The target was cysteine dioxygenase from Trinickia.

Target sequence: MTIIETFPTQCSDFAGKIRSLVGLPTDRLLSGLSAALGSVRDKYPLMDDDLPDGAAGGYSRHLLHSDDDGLFSVMLLVWRPGGFSPVHSHWTWCGYVVLDGTLHEDRLHWDVASKQAVVRDRIDRMPGDVVVSSPGLHDIHRLGNARQDIAVSLHVYGVSRDATMTHVNRVLPS

Starting minibinder sequence: NDEGEEISFDEFLARVRKAKENGEDWEYVLMLLAERVPAEEMTPKSLDRLFKELGIPTDSEQAGYPAA

Structure prediction before any mutation:
Amino acid sequence: MTIIETFPTQCSDFAGKIRSLVGLPTDRLLSGLSAALGSVRDKYPLMDDDLPDGAAGGYSRHLLHSDDDGLFSVMLLVWRPGGFSPVHSHWTWCGYVVLDGTLHEDRLHWDVASKQAVVRDRIDRMPGDVVVSSPGLHDIHRLGNARQDIAVSLHVYGVSRDATMTHVNRVLPS
Amino acid sequence: NDEGEEISFDEFLARVRKAKENGEDWEYVLMLLAERVPAEEMTPKSLDRLFKELGIPTDSEQAGYPAA
């Protein structure tokens, strides 16, 4: 487990904002999530040399908050240079904000004829940039760190911490 | 037409199942319809039903990548 065993006061307030969104219609939920992520002000303590070793794929997830009723989880993702997700979309709602460094995002569309995802856009996500996702094909992406510095992002997933291993990514051929 | 209107998870599952039974491109049907299901209905419990009925492996069963 990471050295992030406590979360600053702003994380507790943030979790409260997220909790108030759960149960709203999807468009209201995603709007509120985007606003809450955009309001994150302070860097978290794990931006220094004590960052844990990367997991498979060259990035790691560090639990910051798990909702008592299992409705959402908040995680910090640490992306080492060259760490990338697979091409995927999401089964459940989620969102992130970049806190430090730069993340590379491929955005893809599903090509029916070839039955694979094809890159449509390549985007650099800078600190403060927010992305939210509903379930579905239109939010196919691949996220990672194409730079030489560590990148950090804060993520909210609409499931319990344990379900983030099994019920979030829809991995797609590309 | 009513394209884009919300559908319940049960209707979503029924339509994807029917597409698979009919030999249609059910994976495409799945991807088109998933965004029409209210976010609060896309839960681990409802998704377990979908995964079991359609033979969809979980992300940890596919590649072991953490959620991103």

All structures and changes in binding described here were predicted computationally, not measured in the lab.

## Step 1: D25L

The starting design was the first baseline. D25L replaced a binder loop aspartate that only grazed the target's V112 and K115. The predicted effect was strongly negative, and the variant could not be placed reliably on the target. Such faint contacts hardly explain this, though the aspartate may have stabilized the turn into helix 2.

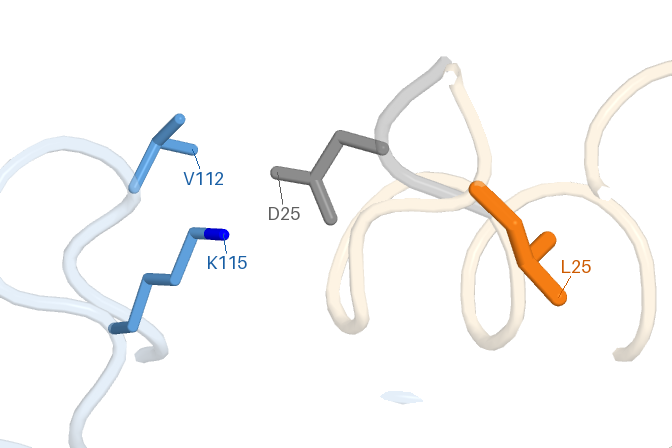
D25L laid onto the earlier pose, with the old side chain in gray, the new one in orange, and target residues V112 and K115 in blue. Each close-up shows one of several predicted models, with close polar atoms joined by dashes; the text counts only contacts that most of the models share.

## Step 2: E35L

In the binder's helix 2, E35 lay against the target's H138 and hydrogen-bonded to it. E35L was predicted to be very harmful, leaving no dependable binding mode. Leucine cannot make that side-chain hydrogen bond, which probably contributed.

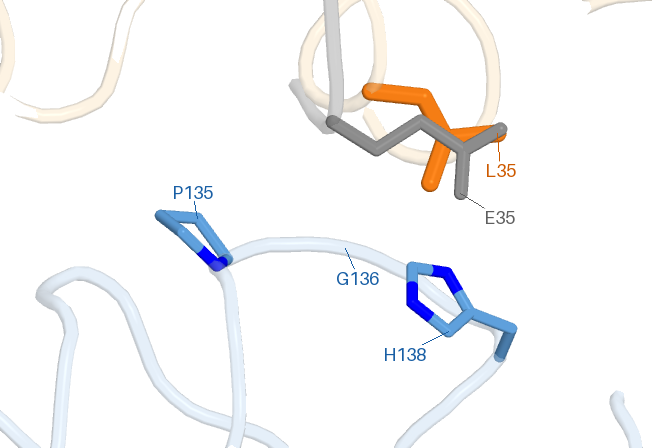
E35L laid onto the earlier pose, beside target P135, G136 and H138.

## Step 3: E27D

E27D shortened a helix 2 side chain that formed a salt bridge with the target's R170. This was a predicted gain, and the variant became the baseline. D27 kept the bridge, while the binder's M31 also came into contact with R170. The shorter acid may have held the arginine closer to the helix.

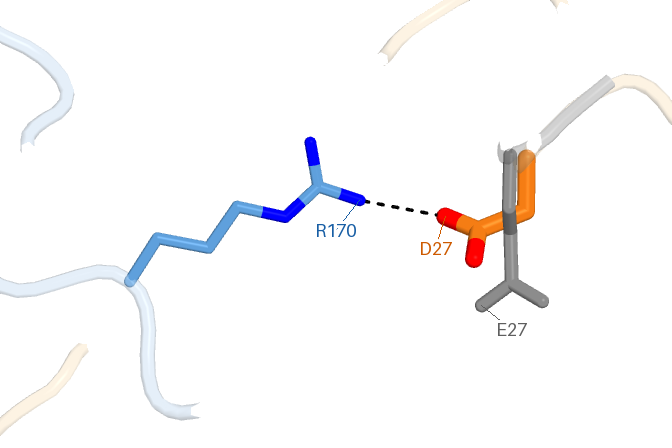
E27D with target R170.

## Step 4: E35D

E35D applied the same shortening to the binder's partner for target H138. It was expected to reduce affinity sharply, and no trustworthy pose emerged. Since the charge was preserved, glutamate's reach or its greater preference for helices seemed to matter.

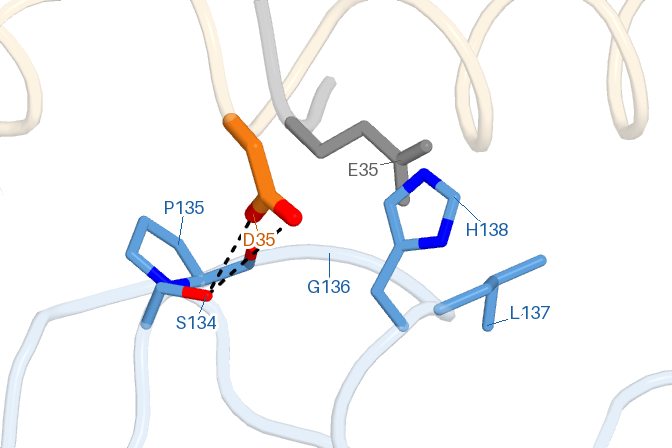
E35D with the target stretch from S134 to H138.

## Step 5: L50R

L50, in binder helix 3, rested against the target's W91. L50R produced a large predicted loss, with the binder's placement becoming uncertain. Several nonpolar binder residues gathered around this tryptophan, and burying a charge among them was probably costly.

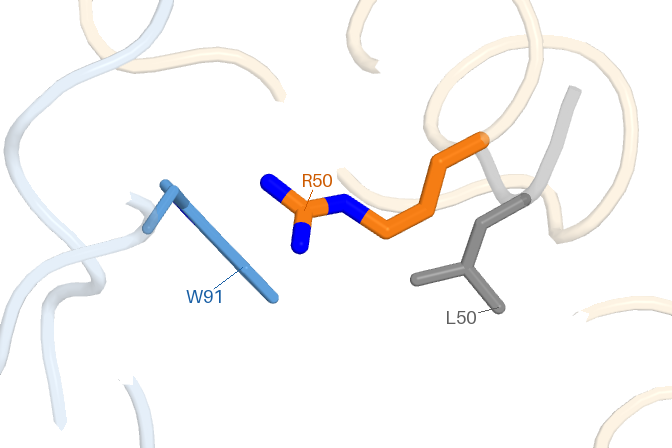
L50R with target W91.

## Step 6: A34I

A34I enlarged a helix 2 alanine that only just reached the target's P135 and G136. The mutation was predicted to be helpful and joined E27D in the baseline. I34 fitted against target W91 and P135, plausibly filling spare room in the hydrophobic cluster. Elsewhere, binder A39 lost contact with target W93, and binder A67 exchanged target T164 for R61.

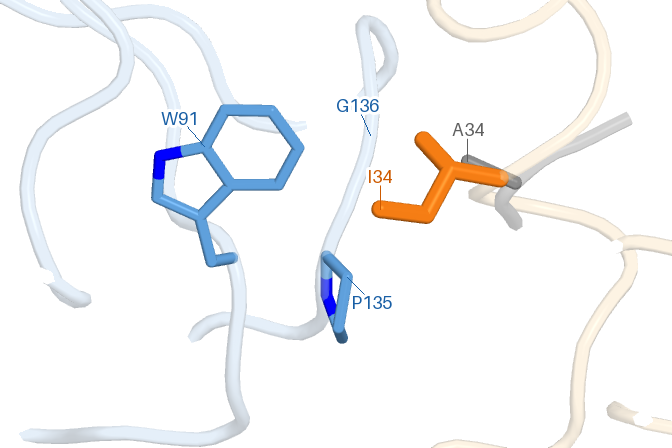
A34I with target W91, P135 and G136.

## Step 7: Y28D

In this baseline, Y28 of helix 2 hydrogen-bonded to the target's W110 and leaned on both W110 and K115. The predicted effect of Y28D was negative. Binder D28 and D25 each formed a salt bridge to K115. Binder E35 and A39 gained contacts with target L137 and P135, respectively, while I34 lost its hold on P135. The new ion pairs apparently did not compensate for the aromatic ring.

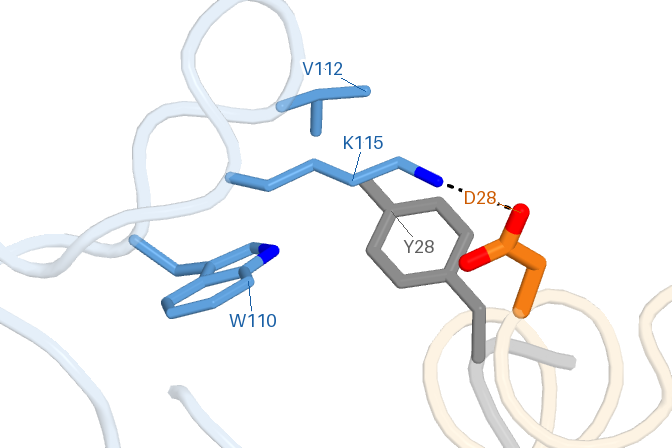
Y28D with target W110, V112 and K115.

## Step 8: Y28E

Y28E put a longer acid in place of the same tyrosine beside target W110 and K115. It was predicted to be very harmful. E28 merely brushed target V112, although binder D25 again paired with K115. Binder M31 lost contact with target L172, and binder A68 lost a backbone hydrogen bond to target N169. Glutamate may have fared worse than aspartate because it gave up the ring without making a salt bridge of its own.

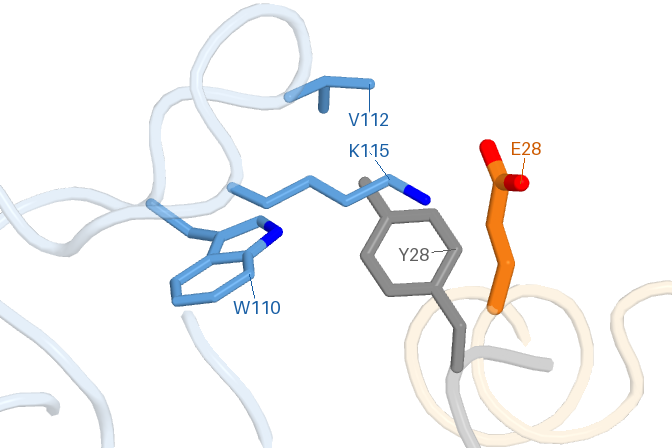
Y28E with target W110, V112 and K115.

## Step 9: D59L

D59, in the binder's C-terminal tail, had touched the target in the starting design but made no consistent contact in this baseline. D59L was expected to enhance affinity, so the baseline became E27D+A34I+D59L. The leucine settled against target T166 and N169, while binder M31 lost contact with target L172. Even polar residues offer carbon surfaces, and leucine probably covered these without the cost of stripping water from a charge.

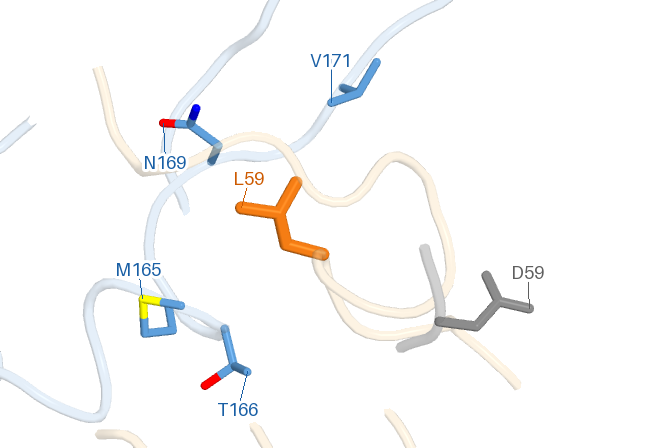
D59L with target M165, T166, N169 and V171, the old binder laid onto the new pose.

## Step 10: G55D

G55D added an acid in the loop after helix 3, where glycine had no lasting contact with the target. It was predicted to be harmless but offered no advantage, and was not kept. The aspartate also stayed clear of the target, consistent with a position outside the interface.

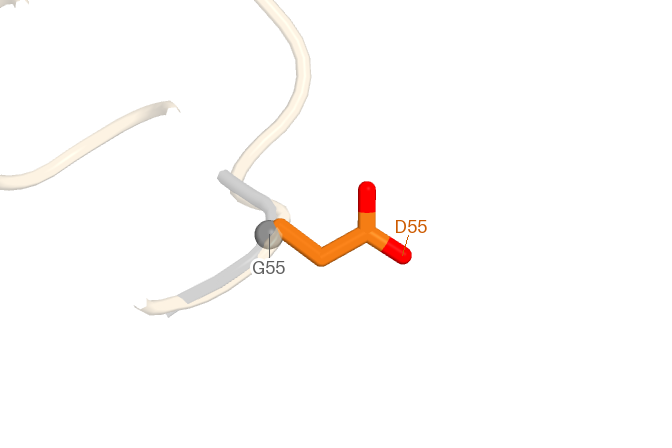
G55D, with no target residue near enough to be drawn.

## Step 11: Q62R

The tail residue Q62 made glancing contact with the target's V171. Q62R brought a large predicted loss. The arginine only skimmed target D162, and contacts changed far away: binder P44 lost target V159 and H167, binder Y28 traded target V112 for K115, and binder M31 gained target R170 and L172. Weaker anchoring of helix 3 may have mattered, but the local contacts gave no clear explanation.

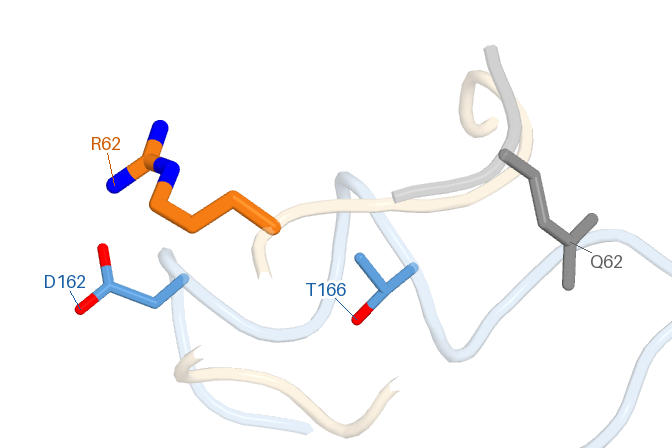
Q62R with target D162 and T166, the old binder laid onto the new pose.

## Step 12: E35P

E35P introduced proline at the helix 2 position that still hydrogen-bonded to target H138. It was predicted to be harmful. P35 lay loosely near target T26, S134, P135 and G136, and the bond was gone. All three substitutions suggested a need for glutamate here, though the contacts did not explain why proline, usually poor in helices, cost less than leucine or aspartate had in earlier baselines.

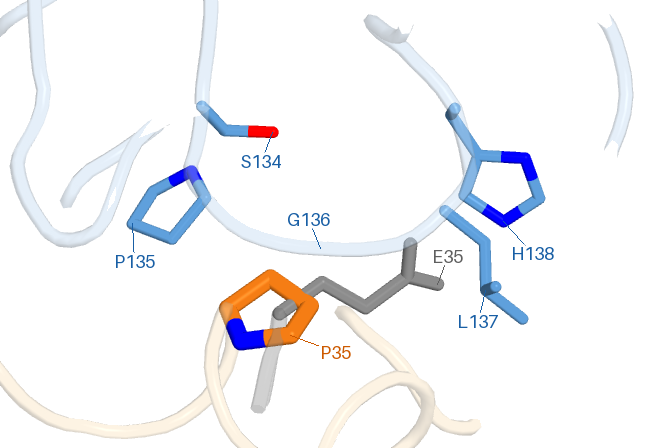
E35P with the target stretch from S134 to H138.

## Step 13: A39S

A39, in the loop between helices 2 and 3, hydrogen-bonded through its backbone to the target's T26. The predicted effect of A39S was neutral, and the baseline stood. Serine also bonded to T26, so one small residue seemed to serve about as well as the other.

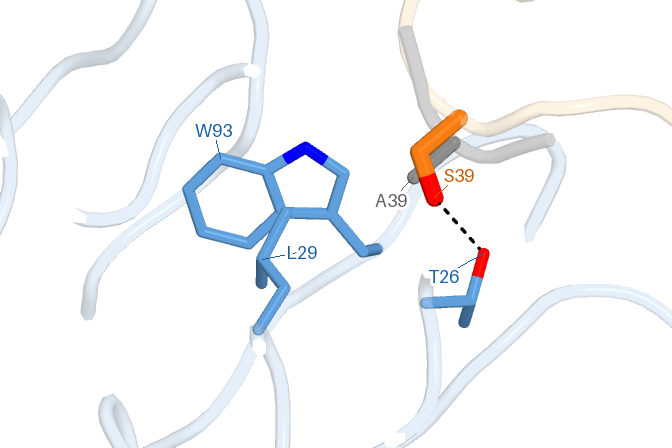
A39S with target T26, L29 and W93.

## Step 14: M31F

M31F placed an aromatic ring where a helix 2 methionine nestled against the target's W110 and L137. The mutation was expected to reduce affinity greatly. F31 retained L137 and reached target R170, but lost W110. A rigid ring probably could not follow this surface as the flexible methionine did.

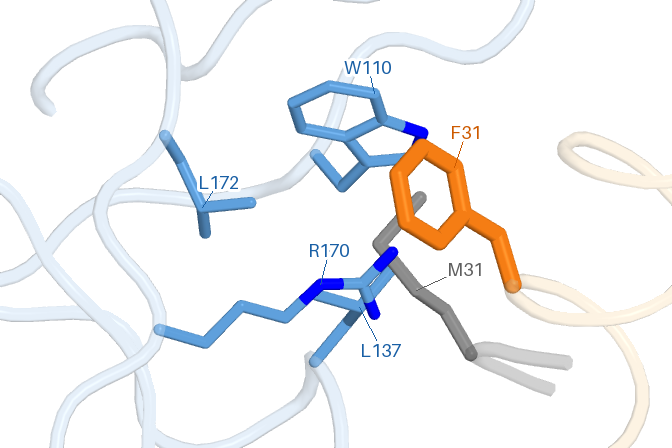
M31F with target W110, L137, R170 and L172.

## Step 15: I34M

I34M replaced the helix 2 isoleucine that sat against target W91 and P135. The predicted effect was strongly negative. Methionine touched the same residues, and binder M42 even gained contact with P135, so the contacts did not account for the loss. Perhaps the site suited a compact, branched shape, with alanine too small and methionine too long or mobile.

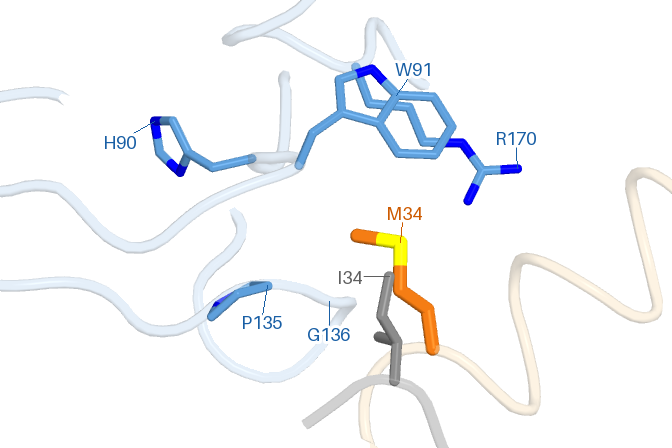
I34M with target H90, W91, P135, G136 and R170.

## Step 16: A68R

The binder's C-terminal A68 sat loosely in a target pocket whose lining included Y59, W79, H88, H90, H141 and Y157. A68R was predicted to be very harmful. The pose shifted, and the arginine found no stable partner, suggesting that it was too large for the pocket. Binder P44 and I56 lost target H167 and W91, respectively, and binder P66 lost its backbone hydrogen bond to Y59. New contacts from binder M31 and E35 apparently did not compensate.

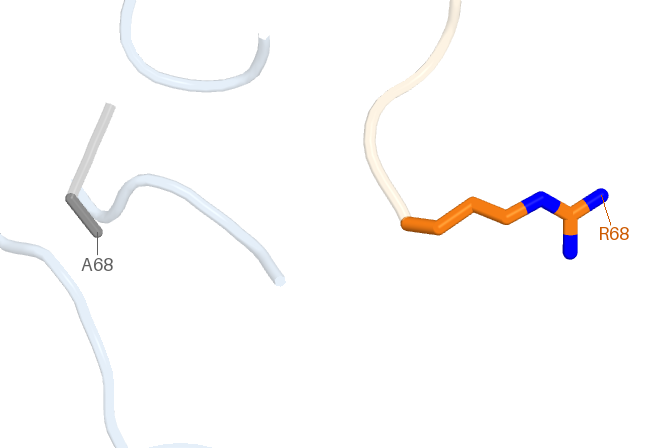
A68R, the old binder laid onto the new pose, with no target residue near enough to be drawn.

## The best design and what the target favored

The best design was E27D+A34I+D59L, a large predicted gain over the start, with a confidently modelled interface.

Final sequence: NDEGEEISFDEFLARVRKAKENGEDWDYVLMLLIERVPAEEMTPKSLDRLFKELGIPTLSEQAGYPAA

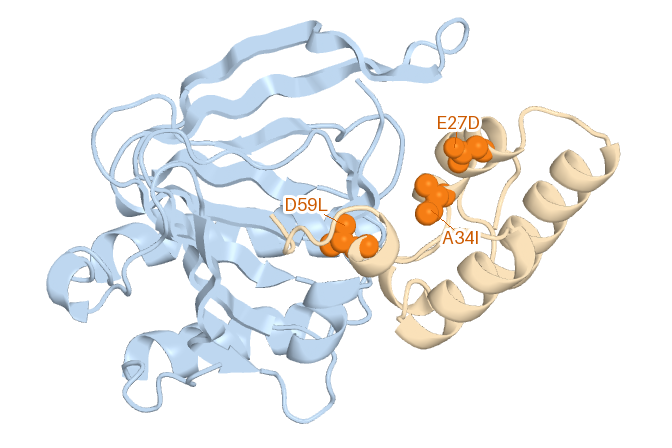
The final complex, with the target in pale blue, the binder in pale orange, and the side chains changed by E27D+A34I+D59L as orange spheres.

The predictions favored a hydrophobic cluster around the target's W91, built from binder L30, I34, L47, L50, F51 and I56, with isoleucine the best residue tried at 34. A second patch, around target W110 and L137, preferred the binder's aromatic Y28 and flexible M31.

Among the polar contacts, side-chain length mattered: aspartate was favored at binder position 27 for target R170, but glutamate at 35 for target H138. Binder P44 and D48 also engaged target H167, though neither was varied. In the tail, the predictions favored leucine at 59 against target T166 and N169, while the backbone of binder P66 bonded to target Y59 and N169.

Binder positions 39 and 55 tolerated the small changes tried. The predictions argued against arginine at 50, 62 or 68, acids at 28, phenylalanine at 31 and methionine at 34, and against giving up the glutamate at 35.